# Nanobody edits at the histidine face of an HPt domain

A histidine on an exposed helix marks the site on this target, an HPt domain-containing protein from Thiomicrospira sp. WB1. The binder is a 126-residue nanobody (VHH). All structures and outcomes here are computed, and none has been confirmed by experiment.

Target sequence: MTEHADDAPLDLNNLAMLKDLIGDDLKPIVEGFAAQIPLLLRQIEQALEEQEAADLILHAHTLKGSSANVGARPLADVAAQLEQAGKNQDWHQADALLTRTKVESEKARVASEAFIAQF

Starting binder sequence: EVQLLESGGGLVQAGDSLRLSCAASGRTSIIKAVGWFRQAPGKEREFVAAINLNGGSTYYADSVKGRFTISRDNAKNTVYLQMNSLKPEDTAIYYCAANVLDRDEPARSEGEYFYWGQGTQVTVSS

Folding the sequences together gives this model.
Amino acid sequence: MTEHADDAPLDLNNLAMLKDLIGDDLKPIVEGFAAQIPLLLRQIEQALEEQEAADLILHAHTLKGSSANVGARPLADVAAQLEQAGKNQDWHQADALLTRTKVESEKARVASEAFIAQF
Amino acid sequence: EVQLLESGGGLVQAGDSLRLSCAASGRTSIIKAVGWFRQAPGKEREFVAAINLNGGSTYYADSVKGRFTISRDNAKNTVYLQMNSLKPEDTAIYYCAANVLDRDEPARSEGEYFYWGQGTQVTVSS
Repeated sequence: MTEHADDAPLDLNNLAMLKDLIGDDLKPIVEGFAAQIPLLLRQIEQALEEQEAADLILHAHTLKGSSANVGARPLADVAAQLEQAGKNQDWHQADALLTRTKVESEKARVASEAFIAQF
Repeated sequence: EVQLLESGGGLVQAGDSLRLSCAASGRTSIIKAVGWFRQAPGKEREFVAAINLNGGSTYYADSVKGRFTISRDNAKNTVYLQMNSLKPEDTAIYYCAANVLDRDEPARSEGEYFYWGQGTQVTVSS
């Protein structure tokens, strides 16, 4: 039995396709993604603390899009739910999703750095 | 490699029009969408408009709808932003950005774009 690819924090098949498409330009993109994660998490936390729906939507959307681009599907999925919670102004759900977002963010960051090291 | 170069910025008066250009060079065949972003002094960079190069679908920020039009000239590898009825609050550095992934609607967040130009200044005096 093999694990499903969509359970992995970073889809290596997606990154291989991107490397074929954009070559060496992929490295700084994955580096930028990994580096942005702590900043986006702080911005999301601040939006939740202040109940600023527009900021939550913006930063969750950025995390979703950046994650999807590099194939970090679990992080993209939780970021999409967080964005939707912001649109619904569902602060209870958003707070619960923040914990999952932090867990998936760390997994995606570690996997991204491992990919960069093997580039 | 893809490189993007913005041009067409300048100093104008409120109510004037400008047309910005985003010229792409290098491996331009991989570009699937182009977006325009702007950054006013002391503010974060914000989305303005985007176009998918396949199919031509567009998306505009609410603050510019009806005044700005994004278009493309695939033969010249150039995307344009026609800015009409300019206001002082449109003053900013305008950046174009490119995405290499197909999407049904153009991406609206700067984190979704792979390549960036260096920007062109637009200043609208009252």

Numbering is sequential along each chain and follows no antibody scheme. The target's His61 shares a helical surface with Thr62, Gly65, Ser66 and Asn69, beside a hydrophobic patch of Leu18, Leu21, Ile22 and Ile29. The binder approaches mainly through CDR3, with help from CDR1. Each design edits the current lead, initially the starting binder, and is compared with it.

## Design 1: p.Glu110Gln

With p.Glu110Gln present, the binder's predicted hold on the target stays about the same. In CDR3, Glu110 has no steady contact, and the neutral Gln110 only grazes target Thr62. The binder's Gly111 gains a backbone hydrogen bond to target Asn69, while Ser109 and Glu112 lose their bonds to target Thr62 and His61. These shifts may offset one another. The edit is not kept.

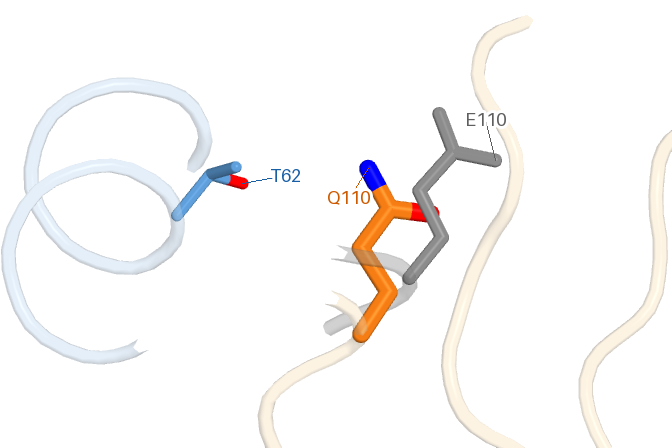
Binder edit p.Glu110Gln beside target Thr62, with the old side chain gray, the new one orange and target residues blue. These views use one predicted model apiece and draw its polar contacts as dashes; a bond that most other predictions lack is treated as absent in the text.

## Design 2: p.Leu101Glu + p.Arg108Ile

The variant p.Leu101Glu + p.Arg108Ile has far lower predicted affinity than the current lead. In the lead's CDR3, Leu101 rests against target Asn69, and Arg108 lies near the like-charged target Lys87. The variant has no reliable pose. Any relief of repulsion may be outweighed by putting a carboxylate at a packing position, though the effects cannot be separated. Both edits are dropped.

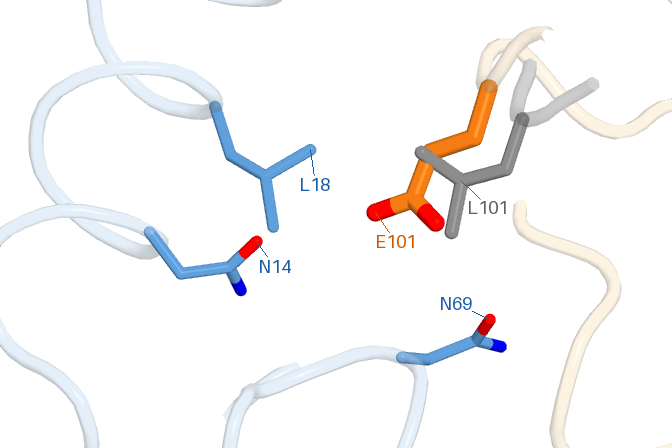
Edit p.Leu101Glu with target Asn14, Leu18 and Asn69.

## Design 3: p.Glu112Gln

The edit p.Glu112Gln likely makes this a much looser binder than the current lead. Glu112 in CDR3 hydrogen-bonds to target His61, lies over Gly65 and bonds through its backbone to Asn69. Glutamine keeps the shape without the charge, yet the complex can no longer be modelled with confidence. This version of the loop may depend on the carboxylate, and the edit is set aside.

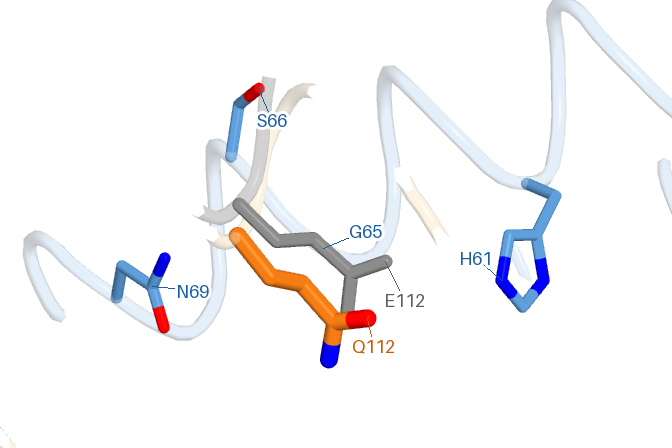
Edit p.Glu112Gln with target His61, Gly65, Ser66 and Asn69.

## Design 4: p.Arg103His + p.Ser109Met

With p.Arg103His + p.Ser109Met, the modelled binder appears to bind much less tightly. Both edits replace CDR3 hydrogen-bonding residues: Arg103 bonds to target Asn69, and Ser109 to target Thr62. No convincing complex emerges. Histidine may fall short of arginine's reach, or methionine may crowd the helix. Neither is retained.

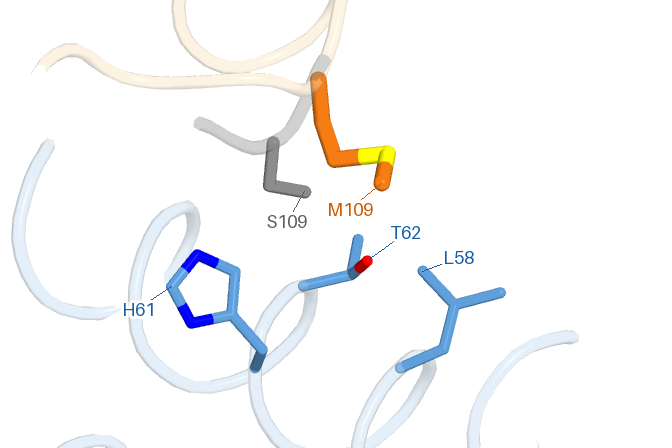
Edit p.Ser109Met with target Leu58, His61 and Thr62.

## Design 5: p.Ser109Gly

In this model, p.Ser109Gly appears to leave the binder better at binding the target. The serine's hydrogen bond to target Thr62 disappears, and Gly109 only brushes His61 and Thr62. Direct contacts therefore do not explain the gain; glycine's small size and backbone freedom may let CDR3 settle more comfortably against the helix. This design becomes the current lead.

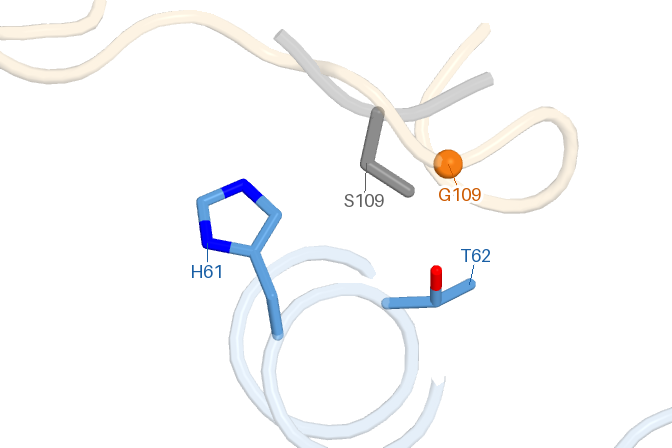
Edit p.Ser109Gly with target His61 and Thr62.

## Design 6: p.Ile30Val + p.Ala33Ser + p.Glu112Gln

With p.Ile30Val + p.Ala33Ser + p.Glu112Gln present, the binder's hold is predicted to loosen. In CDR1, Val30 still meets target Leu21, and position 33 has no steady contact in either form. Gln112 keeps its contacts with target Gly65 and Asn69 but loses glutamate's bond to His61 and its packing against Thr62. Those losses could contribute, although no edit is isolated. The lead is unchanged.

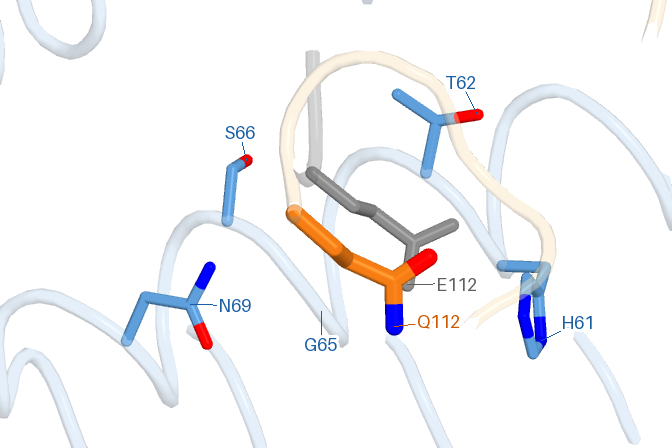
Edit p.Glu112Gln with target His61, Thr62, Gly65, Ser66 and Asn69.

## Design 7: p.Ile30Trp + p.Asn99Glu

For p.Ile30Trp + p.Asn99Glu, computed affinity falls far below that of the current lead. Ile30 in CDR1 sits against target Leu21, while Asn99 in CDR3 just reaches target Asn69. Both replacements are larger, and the variant's placement is uncertain. The indole may be too bulky here, or the longer, charged glutamate may disturb CDR3. The pair is discarded.

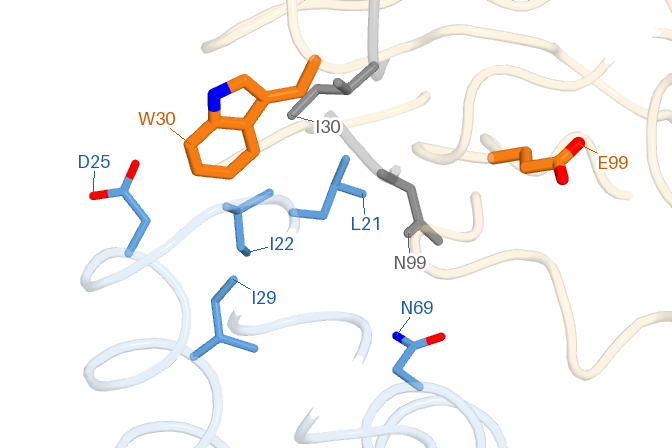
Edits p.Ile30Trp + p.Asn99Glu with target Leu21, Ile22, Asp25, Ile29 and Asn69.

## Design 8: p.Asn99Ser + p.Val100Ile

The pair p.Asn99Ser + p.Val100Ile is expected to make a much looser binder than the current lead. Asn99 is marginal to the interface, whereas Val100 nestles against target Leu21 and Ile22. Despite the modest chemical changes, no dependable pose results. An extra methylene may overfill a close fit, or serine may alter the loop's support. Neither edit carries forward.

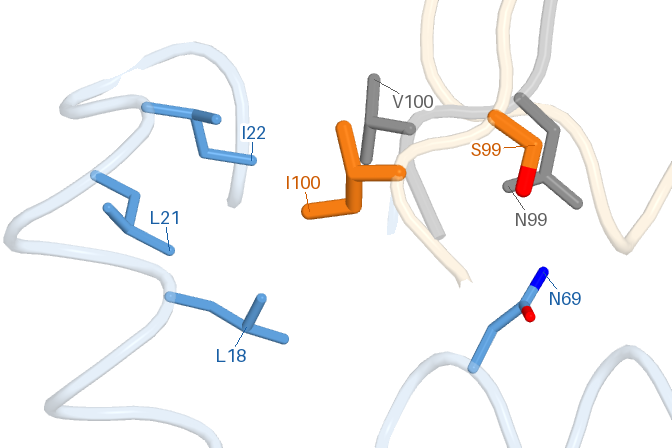
Edits p.Asn99Ser + p.Val100Ile with target Leu18, Leu21, Ile22 and Asn69.

## Design 9: p.Asn99Asp + p.Glu110Gln

With p.Asn99Asp + p.Glu110Gln, the binder appears to bind more tightly in the prediction. Asp99 gives up asparagine's faint contact with target Asn69, and Gln110 now skims target Thr62. Elsewhere, the binder's Ile30 gains packing against target Ile22, and framework Glu44 against target Leu58 and His59. The binder's Leu101 and Phe114 lose packing against target Asn69 and Ile22, respectively.

These scattered changes suggest a small reseating of the binder. Gln110 alone made little difference in design 1, which hints at a role for Asp99, but that design lacked Gly109. Both edits enter the current lead.

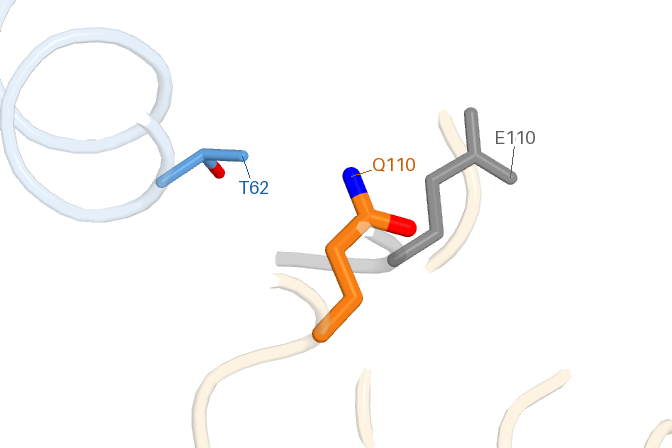
Edit p.Glu110Gln with target Thr62.

## Design 10: p.Ile30Val + p.Asp104Pro + p.Glu112Gln

In this model, p.Ile30Val + p.Asp104Pro + p.Glu112Gln appears to improve binding. Val30 retains only a light touch on target Leu21, where isoleucine packed against Leu21 and Ile22. CDR3 position 104 has no steady contact before or after, and Gln112 preserves the contacts with target Gly65 and Asn69.

The contacts do not account for the gain, though proline may stiffen the loop usefully. Unlike in designs 3 and 6, Glu112 already lacks its bond to target His61, so losing the charge may cost less. All three edits join the current lead.

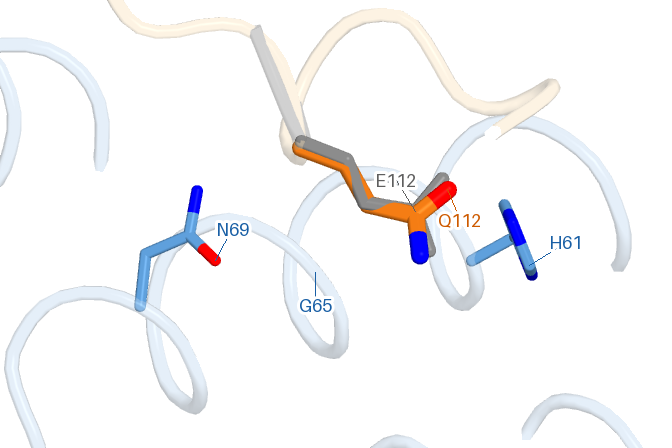
Edit p.Glu112Gln with target His61, Gly65 and Asn69.

## Design 11: p.Ala107Gly + p.Gln110Glu + p.Gln112Asp

When p.Ala107Gly + p.Gln110Glu + p.Gln112Asp is present, the predicted hold loosens greatly. CDR3 position 107 remains without steady contact, Glu110 loses the touch on target Thr62, and Asp112 loses both target Gly65 and Asn69. Framework Glu44 also leaves target Leu58 and His59, and Glu1 moves away from the like-charged target Asp25. A shorter side chain at 112, added negative charge or a floppier loop could each unseat the binder. None is kept.

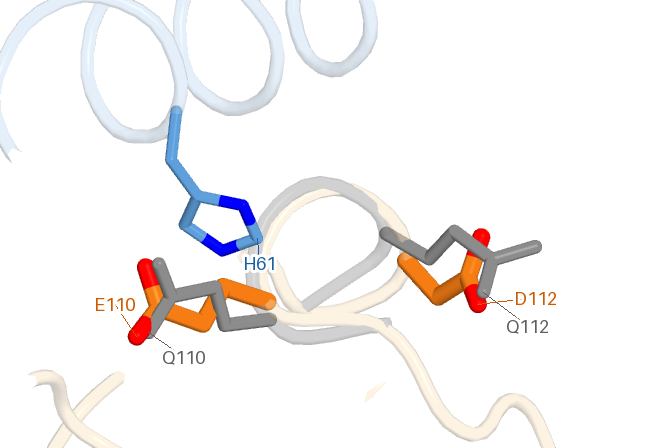
Edits p.Gln110Glu + p.Gln112Asp near target His61, with the old binder laid onto the new pose.

## Design 12: p.Asp102Ala + p.Gln110Glu + p.Gln112Glu

The variant p.Asp102Ala + p.Gln110Glu + p.Gln112Glu shows much lower computed affinity than the current lead. CDR3 position 102 has no steady contact in either form, and the glutamates reproduce the glutamines' contacts with target Thr62, Gly65 and Asn69. The contacts offer no explanation. This loop may now prefer neutral amides, or Asp102 may help shape it. The lead stands.

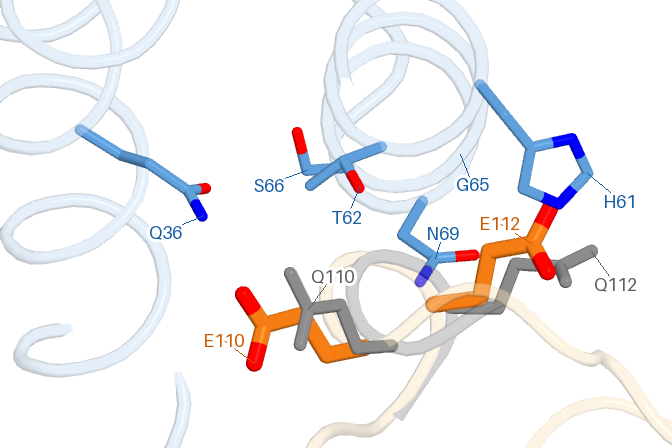
Edits p.Gln110Glu + p.Gln112Glu with target Gln36, His61, Thr62, Gly65, Ser66 and Asn69.

## Design 13: p.Ala33Glu + p.Leu101Phe + p.Gln112Glu

The combination p.Ala33Glu + p.Leu101Phe + p.Gln112Glu likely yields a far looser binder than the current lead. Phe101 packs against target Leu18 and Asn69, which leucine only grazes. Position 33 still lacks steady contact, and Glu112 matches glutamine's contacts. The binder's Glu44 gains a hydrogen bond to target Gln43, and Phe114 regains target Ile22, but Gly111 loses its backbone bond with target Ser66. That loss or the added charge may outweigh the extra packing. The edits are dropped.

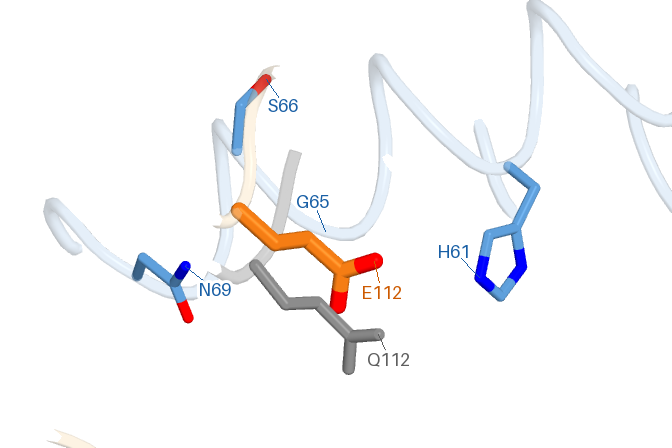
Edit p.Gln112Glu with target His61, Gly65, Ser66 and Asn69.

## Design 14: p.Arg27Ile + p.Gly111Asn + p.Phe114Tyr

With p.Arg27Ile + p.Gly111Asn + p.Phe114Tyr, the modelled binder appears to bind far less tightly. In the lead, CDR1 Arg27 bonds to the backbone of target Leu21, Gly111 bonds to target Ser66 and Asn69, and Phe114 packs among target Leu18, Ile29 and Asn69. The variant cannot be placed reliably. Isoleucine's side chain cannot hydrogen-bond, asparagine adds bulk at a close approach, and tyrosine brings a hydroxyl to a largely nonpolar patch. Any could be responsible, and none is retained.

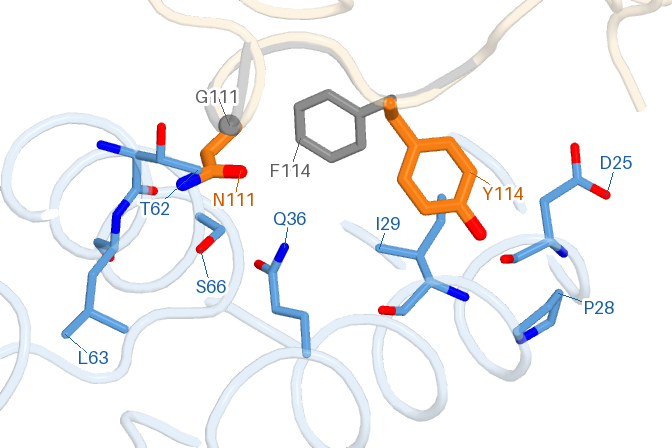
Edits p.Gly111Asn + p.Phe114Tyr laid onto the earlier design's pose, with target residues including Ile29, Thr62 and Ser66.

## Design 15: p.Arg27Lys + p.Asn54Ser

In this model, p.Arg27Lys + p.Asn54Ser leaves binding about as strong as before. Lys27 keeps the hydrogen bond to the backbone of target Leu21, suggesting that either long, basic donor can serve. CDR2 position 54 has no steady contact in either form, and the binder's Val30 packs more fully against target Leu21. The current lead stays.

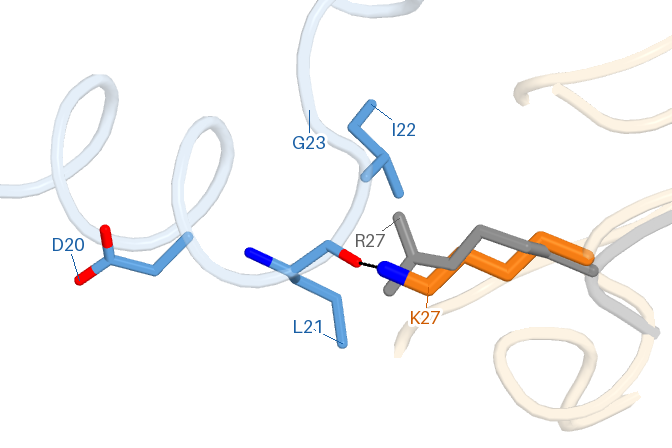
Edit p.Arg27Lys with target Asp20, Leu21, Ile22 and Gly23.

## Design 16: p.Val100Trp + p.Gly109Glu

With p.Val100Trp + p.Gly109Glu in place, the hold is predicted to loosen sharply. Val100 fits against target Leu21 and Ile22, and Gly109 lies just beside target His61. No credible pose remains. Crowding is plausible at either position and would agree with designs 4 and 8, although each of those also pairs two edits. Both are discarded.

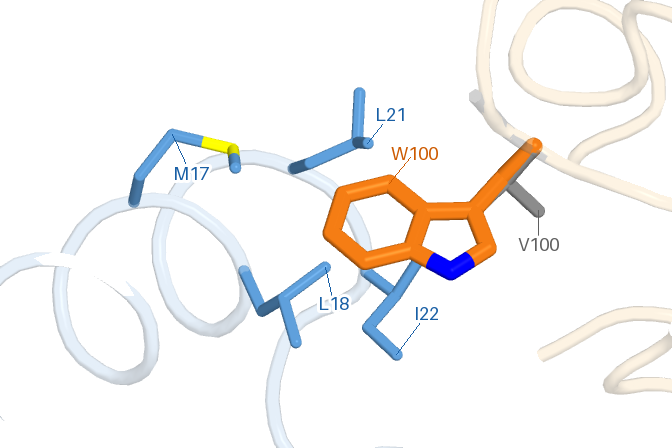
Edit p.Val100Trp laid onto the earlier design's pose, with target Met17, Leu18, Leu21 and Ile22.

## Design 17: p.Gly111Pro

For p.Gly111Pro, predicted affinity is far lower than for the current lead. Gly111 uses its backbone to hydrogen-bond with the backbone of target Ser66 and with Asn69. Proline removes the amide hydrogen, restricts the backbone and adds a ring, any of which could explain why the variant finds no trustworthy pose. Glycine stays.

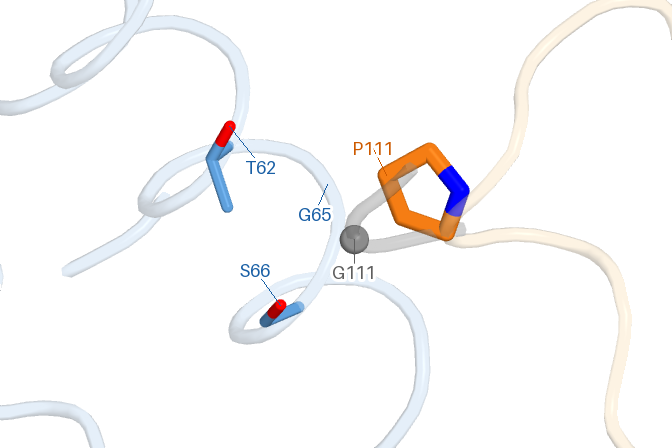
Edit p.Gly111Pro with target Thr62, Gly65 and Ser66.

## The final design

The best design overall is design 10, carrying p.Ile30Val + p.Asn99Asp + p.Asp104Pro + p.Ser109Gly + p.Glu110Gln + p.Glu112Gln. It is predicted to bind far better than the starting nanobody, with a confidently modelled interface.

Final binder sequence: EVQLLESGGGLVQAGDSLRLSCAASGRTSVIKAVGWFRQAPGKEREFVAAINLNGGSTYYADSVKGRFTISRDNAKNTVYLQMNSLKPEDTAIYYCAADVLDRPEPARGQGQYFYWGQGTQVTVSS

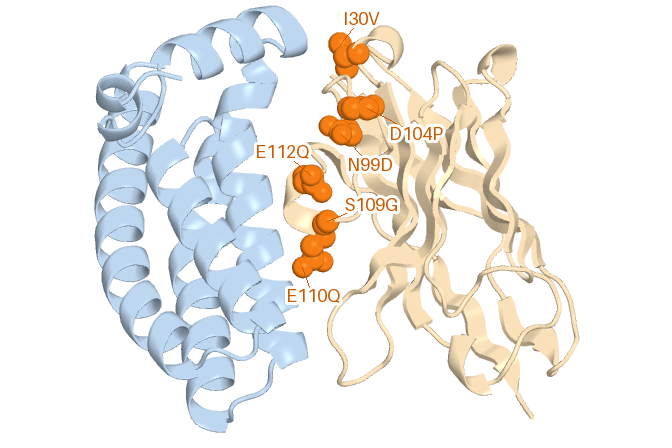
The whole final complex, with the target pale blue, the binder pale orange and side chains that differ from the start as orange spheres.

## What this target wants from a binder

The predictions favor a CDR3 that lies close along the target's helix from His61 to Asn69. Binder Gly111 supplies backbone hydrogen bonds, Gly109 leaves room, and Gln112 covers target Gly65 while its backbone bonds to Asn69. Glutamines at 110 and 112 are favored only in context, alongside Asp99 and Pro104; in the starting loop, glutamate is much preferred at 112.

On the target's hydrophobic patch, the predictions favor a compact Val100 and a nonpolar aromatic Phe114. Around it, the binder's Arg103 bonds to target Asn69, Tyr115 to target Asp25, and arginine or lysine at 27 to the backbone of target Leu21. Framework Glu44 adds packing against target Leu58 and His59.

The clearest edit to avoid is proline at binder position 111. Evidence from combined edits also argues against extra bulk at 30, 100, 109 and 111, and against returning acidic side chains to 110 and 112 in the final loop. Added contacts alone are a poor guide to predicted binding here, and the fit of the whole loop appears to matter more.